# Binder swaps against the small subunit of acetolactate synthase 2

An aspartate in a loop just beyond a β-strand is the landmark of this site on the acetolactate synthase 2 small subunit from Gammaproteobacteria. The starting design, a 92-residue minibinder, meets it with positive side chains, pairs its fourth strand with the target's strand, and sets its first helix beside a target helix. All structures and outcomes here are a model's predictions, plausible but untested by experiment.

Target sequence: MKHTLFIVAKQRPEVLERLLRVTRHRGFSIINMQVHLNDEGLIEVNMQVQSARAVTLLSNQLDKLIDVTCCEVLNNANSAHCANE

Starting binder: SFYFYDFSKEQRRLVKIVMEKLKKVRSVEDFKRVAKEVAKMKLNGRKLRVIAHEDKKTGNLILEVNGQYRFTVDLKKKRVISIEMRFEEENQ

Predicted starting complex, target first:
Amino acid sequence: MKHTLFIVAKQRPEVLERLLRVTRHRGFSIINMQVHLNDEGLIEVNMQVQSARAVTLLSNQLDKLIDVTCCEVLNNANSAHCANE
Amino acid sequence: SFYFYDFSKEQRRLVKIVMEKLKKVRSVEDFKRVAKEVAKMKLNGRKLRVIAHEDKKTGNLILEVNGQYRFTVDLKKKRVISIEMRFEEENQ
Repeated sequence: MKHTLFIVAKQRPEVLERLLRVTRHRGFSIINMQVHLNDEGLIEVNMQVQSARAVTLLSNQLDKLIDVTCCEVLNNANSAHCANE
Repeated sequence: SFYFYDFSKEQRRLVKIVMEKLKKVRSVEDFKRVAKEVAKMKLNGRKLRVIAHEDKKTGNLILEVNGQYRFTVDLKKKRVISIEMRFEEENQ
């Protein structure tokens, strides 16, 4: 099942690698990643993943990572917003 | 794994190098020079397919590499404002 996660994090050298590592360790395949770098030293990431596992386990883990300020699962609904900016 | 280390190590280096080159872009001429430099780089022994163009709606400069990476540069801000990375395409 495919999921899209929207992640806001501080722009640090290792944050993208950490996102990828945790995602893979939880058993999710990564299809693509779009990264937007804003003027405030943050990155906004849209990551599309695929797994049979519950995506909330991944999103909860990503939300706990250092430098991650929010992680939201965008299911097949198109109402998306980073409410926790 | 397929996985992030074996697959992404060389791709991570590519993205890092391209980002560092694009940070120095101050003009369209600089951008064209970076595009030529990236086109000479190799990934897994193969030359990169590079497409460089301007988004006429925004005035941003777009660098596409191998159909997998798309870098957007804002010349007013003199920096990369977005990166799109495709790792494996499952289809539409």

Every swap is in the binder. Each design is built on and compared with the parent, meaning the best design up to that point.

## Design 1: Ile81→Ala/Arg86→Lys

Ile81 forms a backbone hydrogen bond with target Leu37, and Arg86 rests against target Asn32. The pair of swaps is predicted to be tolerated, with no real change, so the parent stays. Ala81 keeps the bond, as expected of a main-chain interaction. Lys86 only grazes target Ile31 and Asn32, and binder Ile83 loses its packing on target Leu37, apparently at little cost.

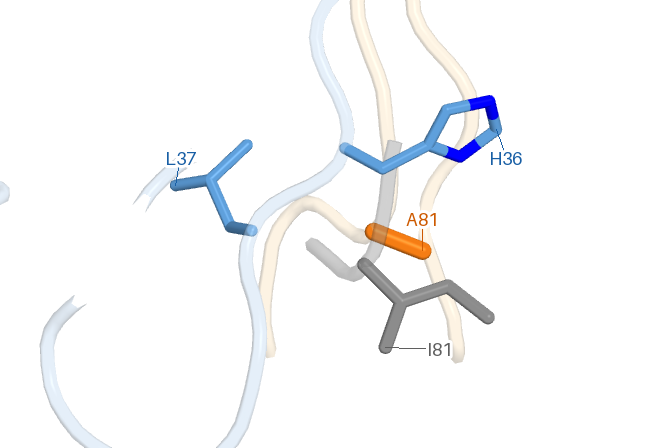
Ile81→Ala, with the old side chain in gray, the new one in orange, and target His36 and Leu37 in blue. These views use one predicted model apiece and draw its polar contacts as dashes; the text goes by what most predictions agree on, which may be fewer bonds.

## Design 2: Arg79→Asn/Phe87→His

Arg79 makes a salt bridge with target Asp39. Phe87 lies on target Leu20, Ile30 and Ile31 and bonds to the Ile31 backbone. This combination is predicted to be damaging. No reliable pose emerges, so chemistry is the only guide: asparagine lacks the charge, and histidine is more polar than the patch it would cover. Either could be responsible.

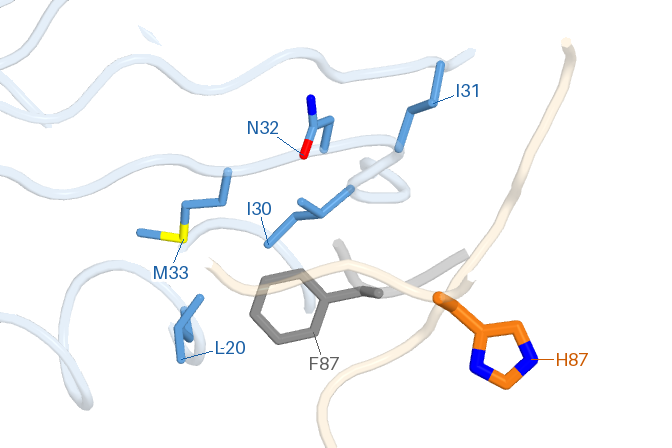
Phe87→His beside target Leu20, Ile30 and Ile31.

## Design 3: Met85→Arg

Met85 engages target Met33 through both a backbone hydrogen bond and packing. On its own, the swap is predicted to be severely damaging, and the binder can no longer be placed with confidence. Arginine probably forces a charge into a nonpolar spot along the paired strands, where it has no partner.

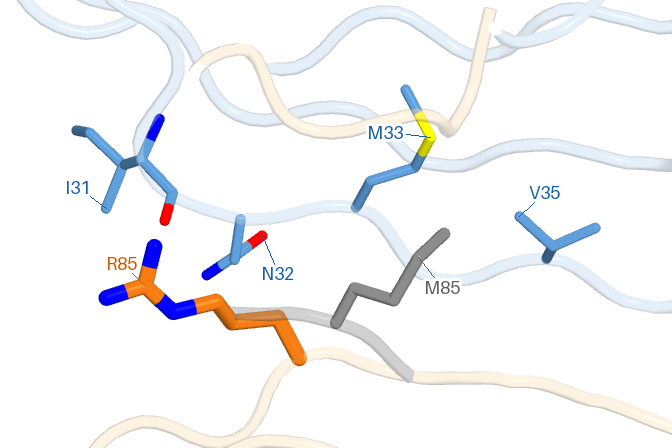
Met85→Arg, laid onto the parent's pose, near target Met33 and Val35.

## Design 4: Arg86→Leu/Phe87→Leu

Arg86 touches target Asn32, while Phe87 covers target Leu20, Ile30 and Ile31. Leucine at both positions is predicted to be damaging and leaves the pose uncertain. Since both designs that replace Phe87 fall behind, the patch may need a large nonpolar ring, though neither design isolates that swap.

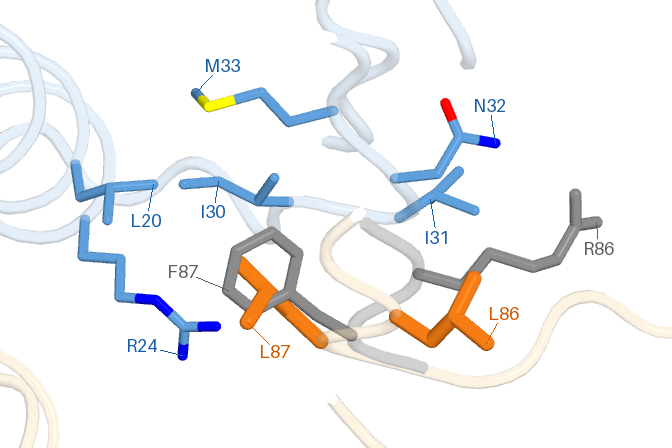
Arg86→Leu/Phe87→Leu with target Leu20, Ile30, Ile31 and Asn32.

## Design 5: Phe4→Leu/Arg79→Lys/Glu90→Ala

Phe4 brushes target Arg24, Arg79 pairs with target Asp39, and Glu90 skims target Lys2 and Ile31. These swaps are predicted to be tolerated, but bring no gain and are not kept. Lys79 preserves the salt bridge, Leu4 stays marginal, and Ala90 has no lasting contact. In this parent, either positive residue seems to serve at position 79.

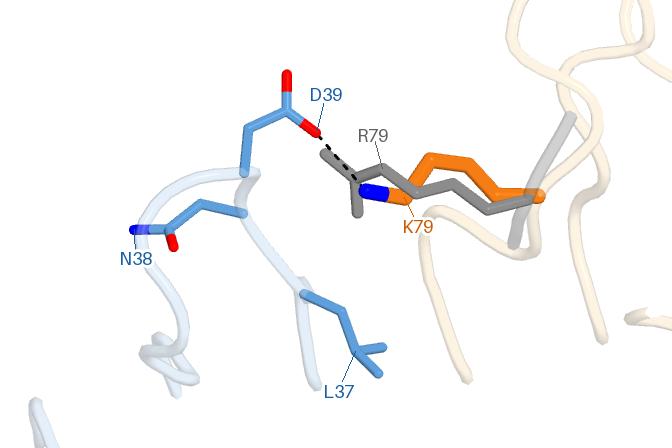
Arg79→Lys next to target Leu37, Asn38 and Asp39.

## Design 6: Met19→Trp

Met19, on the first helix, only just reaches target Leu37. Tryptophan is predicted to be strongly advantageous, and this design becomes the parent.

Trp19 lies against target Gln11, Arg12, Pro13, Leu16 and Leu37. Its broad indole ring probably fills a space between the target's helix and strand that methionine leaves open. Nearby, binder Lys16 gains packing on target Pro13 and a salt bridge with Glu17, and binder Ser8 meets target Arg24, although binder Glu84 slips off target Gln34.

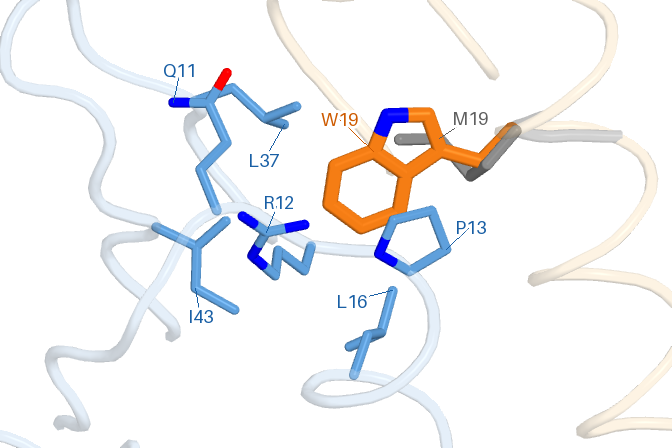
Met19→Trp among target Gln11, Arg12, Pro13, Leu16 and Leu37, with the old binder laid onto the new pose.

## Design 7: Arg12→Glu/Trp19→Phe/Arg79→Lys

In the new parent, binder Arg12 leans on target Leu20 and Arg21, and Trp19 spans helix and strand. Arg79 bridges to target Asp39 and hydrogen-bonds to target Gln11 and the backbone of Leu37 and Asn38. Changing all three is predicted to be severely damaging.

Phe19 retains only target Leu37, Lys79 keeps only the salt bridge, and Glu12 sits against the like-charged target Glu17. Binder Lys16 also loses its bridge to Glu17. The smaller ring is a likely cause, but each swap could contribute.

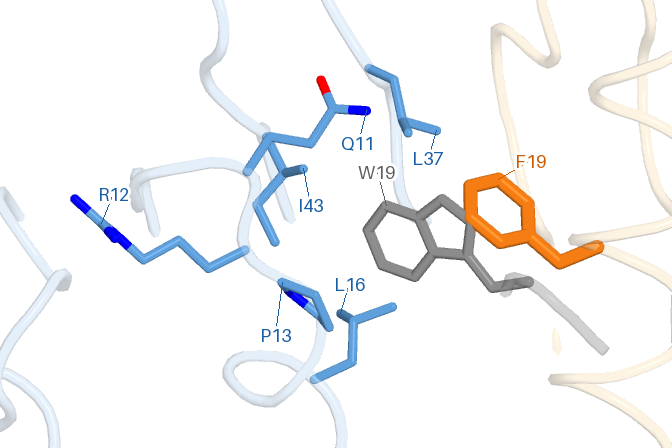
Trp19→Phe with target Gln11, Arg12, Pro13, Leu16 and Leu37.

## Design 8: Glu90→Ala

Glu90, near the binder's C-terminus, makes glancing contact with target Asn32 and Gln48. Alanine is predicted to be tolerated, level with the parent, which stays. Ala90 has no stable partner, and binder Ser8 comes away from target Arg24, suggesting that neither lost contact matters much here.

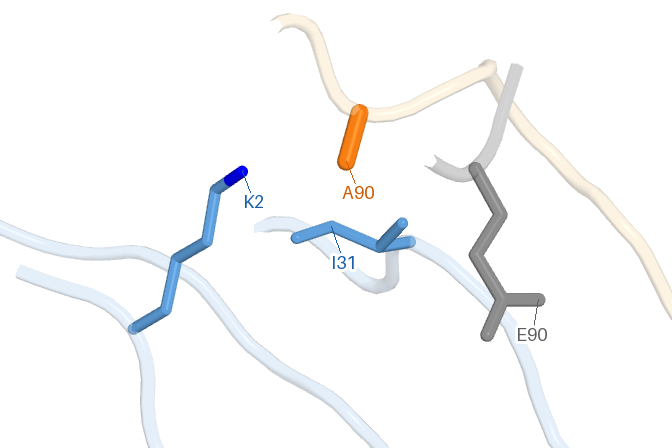
Glu90→Ala near target Lys2 and Ile31, with the old binder laid onto the new pose.

## Design 9: Glu90→Thr

The same glutamate, at the fringe of target Asn32 and Gln48, becomes threonine. The swap is predicted to be tolerated, making no appreciable difference, and is not carried forward. Thr90 holds no steady contact, and binder Ser8 again leaves target Arg24. Position 90 appears to lie outside the working interface.

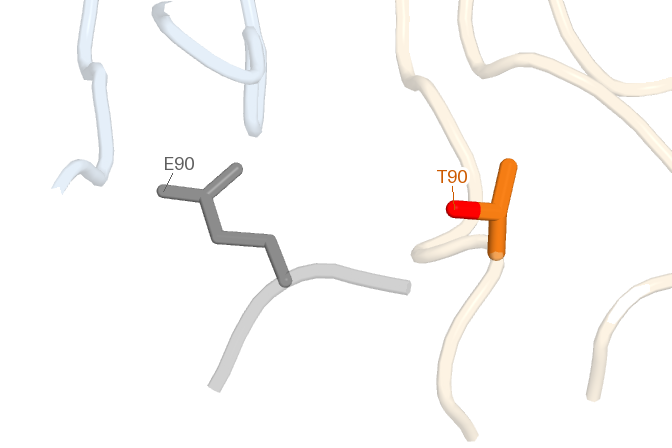
Glu90→Thr, with the old binder laid onto the new pose and no target residue near enough to draw.

## Design 10: Phe7→Tyr/Ile81→Val/Glu90→Ala

Phe7 has no consistent contact, Ile81 pairs with the backbone of target Leu37, and Glu90 skims target Asn32 and Gln48. Together the swaps are predicted to be advantageous, and all three pass into the parent.

Tyr7 settles on target Leu20, Arg24 and Ile30 and hydrogen-bonds to the backbone of Arg24 and Phe28. Val81 keeps the strand bond, Ala90 stays clear, and binder Ser8 loses target Arg24. The new hydroxyl plausibly anchors the ring. Glu90→Ala is neutral alone, but a contribution from Val81 cannot be excluded.

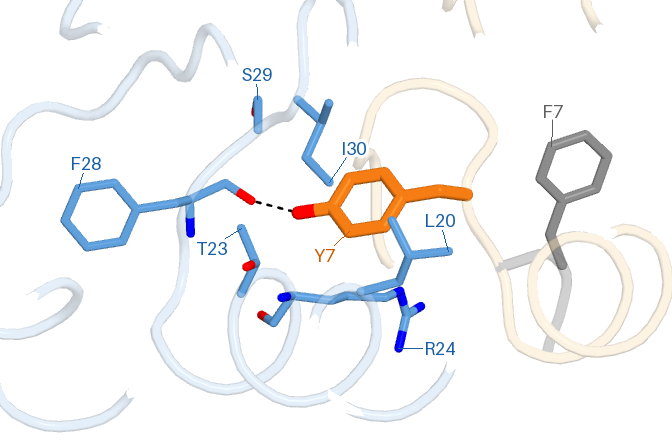
Phe7→Tyr beside target Leu20, Arg24, Phe28 and Ile30, with the old binder laid onto the new pose.

## Design 11: Trp19→Phe/Val81→Ile

Trp19 contacts target Gln11, Arg12, Pro13, Leu16 and Leu37, and Val81 bonds to the Leu37 backbone. This pair is predicted to be heavily damaging. Phe19 again reaches only Leu37, while binder Arg79 loses target Gln11, and binder Val80 and Ile83 lose packing along the target strand. Ile81 keeps the backbone pairing and is compatible with Trp19 in design 6, so the loss of the indole is the likelier cause.

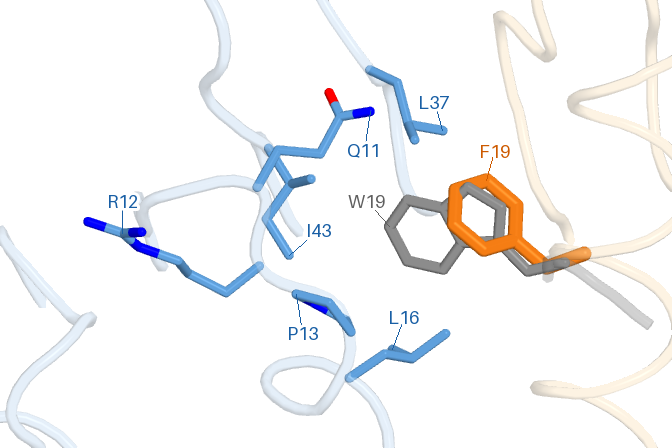
Trp19→Phe facing target Pro13, Leu16, Leu37 and Ile43.

## Design 12: Lys9→Pro

Lys9 sits in the first helix without a regular target partner. Proline here is predicted to be damaging. It makes no steady contact either; farther off, binder Arg79 loses its bond to target Gln11, and the Val81 backbone gains one to target His36. These shifts explain little. Proline lacks a backbone amide hydrogen and may distort the helix.

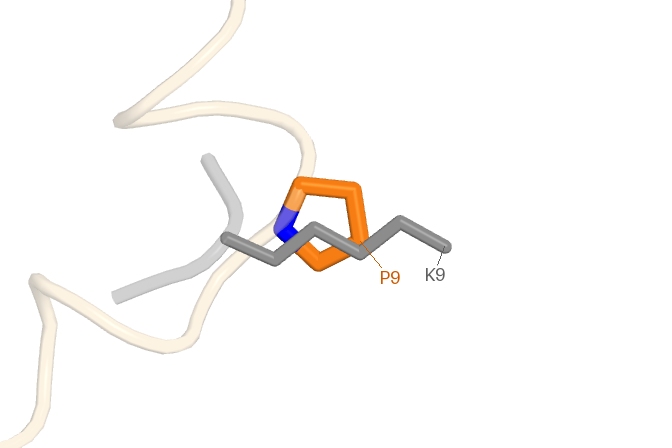
Lys9→Pro, with no target residue close enough to show.

## Design 13: Arg12→Asp/Asn91→Tyr

Binder Arg12 lies on target Leu20 and Arg21, close to the positive charge of target Arg24, while Asn91 has no settled contact. The two swaps are predicted to be advantageous, and the design takes over as parent.

Asp12 forms salt bridges with target Arg21 and Arg24 and still touches Leu20. Binder Ser8 now hydrogen-bonds to Arg21 and rests on Arg24, and binder Lys9 reaches Arg21, though Tyr7 gives up its packing on Leu20 and Arg24. Tyr91 does not engage the target, so turning repulsion into attraction is the probable explanation, although it is not tested alone. Glu12 in design 7 forms no such bridges, perhaps because of its greater length or the accompanying swaps.

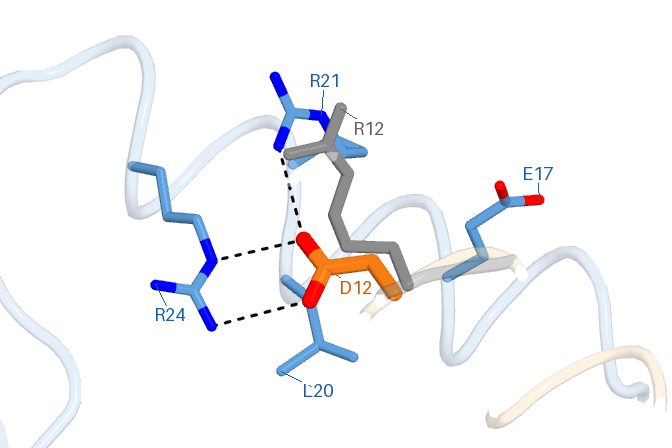
Arg12→Asp opposite target Glu17, Leu20, Arg21 and Arg24.

## Design 14: Glu20→Arg/Arg79→Glu/Glu84→Arg

Glu20 rests on target Pro13, Arg79 ties together target Gln11, Leu37, Asn38 and Asp39, and Glu84 grazes target Met33 and Gln34. Reversing these charges is predicted to be severely damaging.

Arg20 keeps Pro13 and adds a salt bridge with target Glu14, and Arg84 lies against Gln34. Glu79, however, retains only a faint touch on Gln11. Losing the arginine's network and placing an acid near Asp39 probably outweighs the gains.

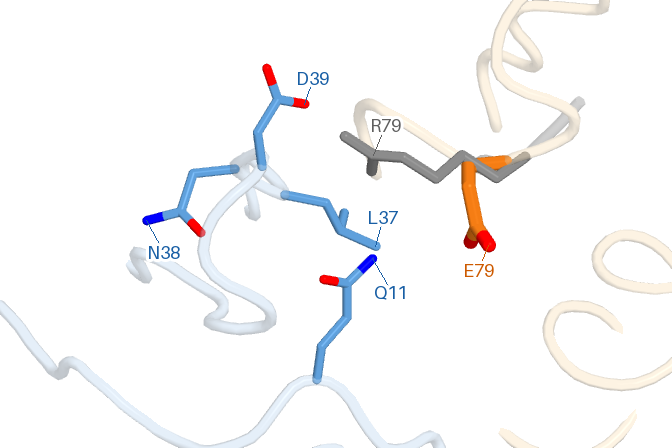
Arg79→Glu with target Gln11, Leu37, Asn38 and Asp39.

## Design 15: Lys77→Arg/Ile83→Leu/Glu89→Asp

Lys77 bridges to target Asp39. Ile83 bonds to the backbone of target Val35 and nestles against Val35 and Leu37, while Glu89 has no persistent contact. The set is predicted to be highly damaging, and no dependable pose remains to explain why. One possibility is that β-branched isoleucine supports the strand and fits its neighbors better than leucine, but the other swaps cannot be cleared.

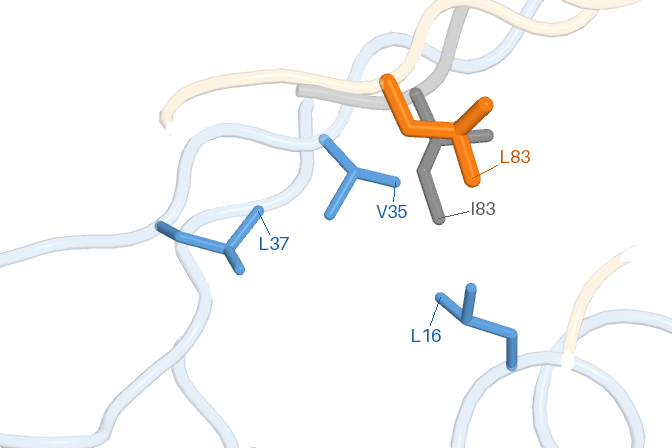
Ile83→Leu near target Leu16, Val35 and Leu37.

## Design 16: Glu20→Leu/Val81→Gln

Glu20 touches target Pro13, and Val81 pairs with target Leu37. These replacements are predicted to be severely damaging. Both contacts survive, yet binder Ser8 loses its hydrogen bond to target Arg21, and Lys9 and Asp12 lose their packing on it. The local contacts do not account for the result; the helix may shift, with either swap to blame.

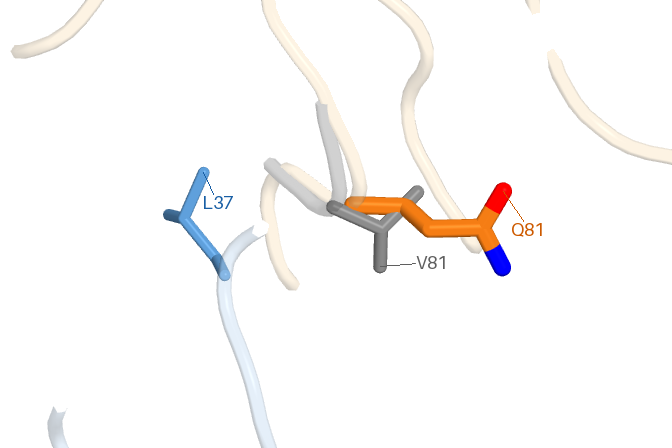
Val81→Gln beside target Leu37.

## Design 17: Arg13→Gly

Binder Arg13, in the first helix, lightly brushes target Glu17. Glycine is predicted to be tolerated, with essentially no change, and the parent is retained. Gly13 remains at the edge of Glu17 and no other contact changes, so the arginine side chain seems dispensable.

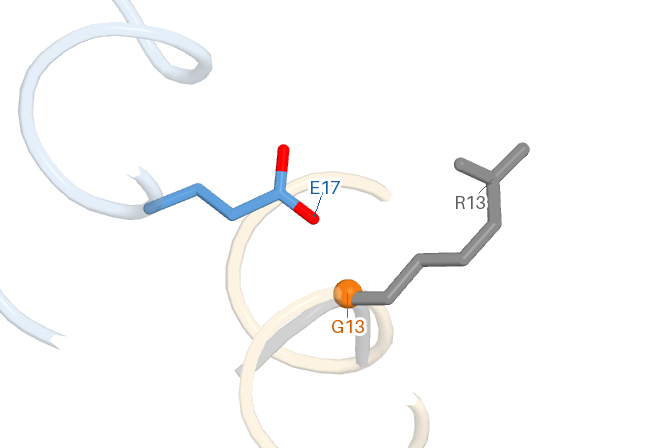
Arg13→Gly near target Glu17.

## Design 18: Gln11→Trp/Trp19→Thr/Arg79→Tyr

Binder Gln11 scarcely meets target Arg24, Trp19 fills the space by target Pro13, Leu16 and Leu37, and Arg79 holds the region around target Asp39. The triple swap is predicted to be heavily damaging and yields no trustworthy pose. Threonine is far smaller than tryptophan, and tyrosine cannot supply arginine's charge, so two anchors are probably lost together. The part played by Trp11 is unknown.

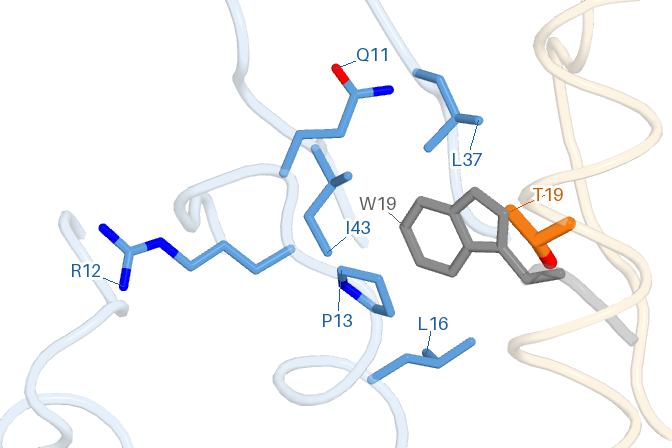
Trp19→Thr with target Gln11, Arg12, Pro13, Leu16 and Leu37.

## The resulting binder and what the target wants

Design 13 is the best overall, with a confidently modelled interface and a large predicted advantage over the start. It carries Phe7→Tyr/Arg12→Asp/Met19→Trp/Ile81→Val/Glu90→Ala/Asn91→Tyr.

Final binder: SFYFYDYSKEQDRLVKIVWEKLKKVRSVEDFKRVAKEVAKMKLNGRKLRVIAHEDKKTGNLILEVNGQYRFTVDLKKKRVVSIEMRFEEAYQ

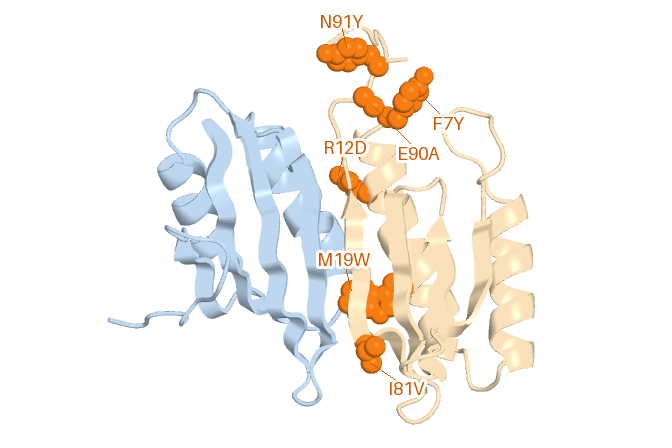
The final complex, with the target in pale blue, the binder in pale orange, and side chains that differ from the start as orange spheres.

The predictions favor a binder that pairs its backbone at positions 81, 83, 85 and 87 with target Leu37, Val35, Met33 and Ile31. Nonpolar side chains suit this stretch: alanine, valine or isoleucine at 81, then Ile83, Met85 and Phe87. Target Asp39 calls for positive charge at 77 and 79, with arginine at 79 adding hydrogen bonds.

On the binder's helix, the clearest preference is tryptophan at 19, reaching from target Pro13 and Leu16 to Leu37. Tyrosine at 7 and an aspartate at 12 facing target Arg21 and Arg24 are also favored, on the evidence of combined swaps. Binder positions 4, 13 and 90 appear permissive.

The predictions argue against a smaller residue at 19, arginine at 85 and proline at 9. Less directly, they warn against losing the positive charge at 79, putting glutamine at 81, or replacing Glu20, Ile83 or Phe87, even where the new side chain looks like a reasonable fit.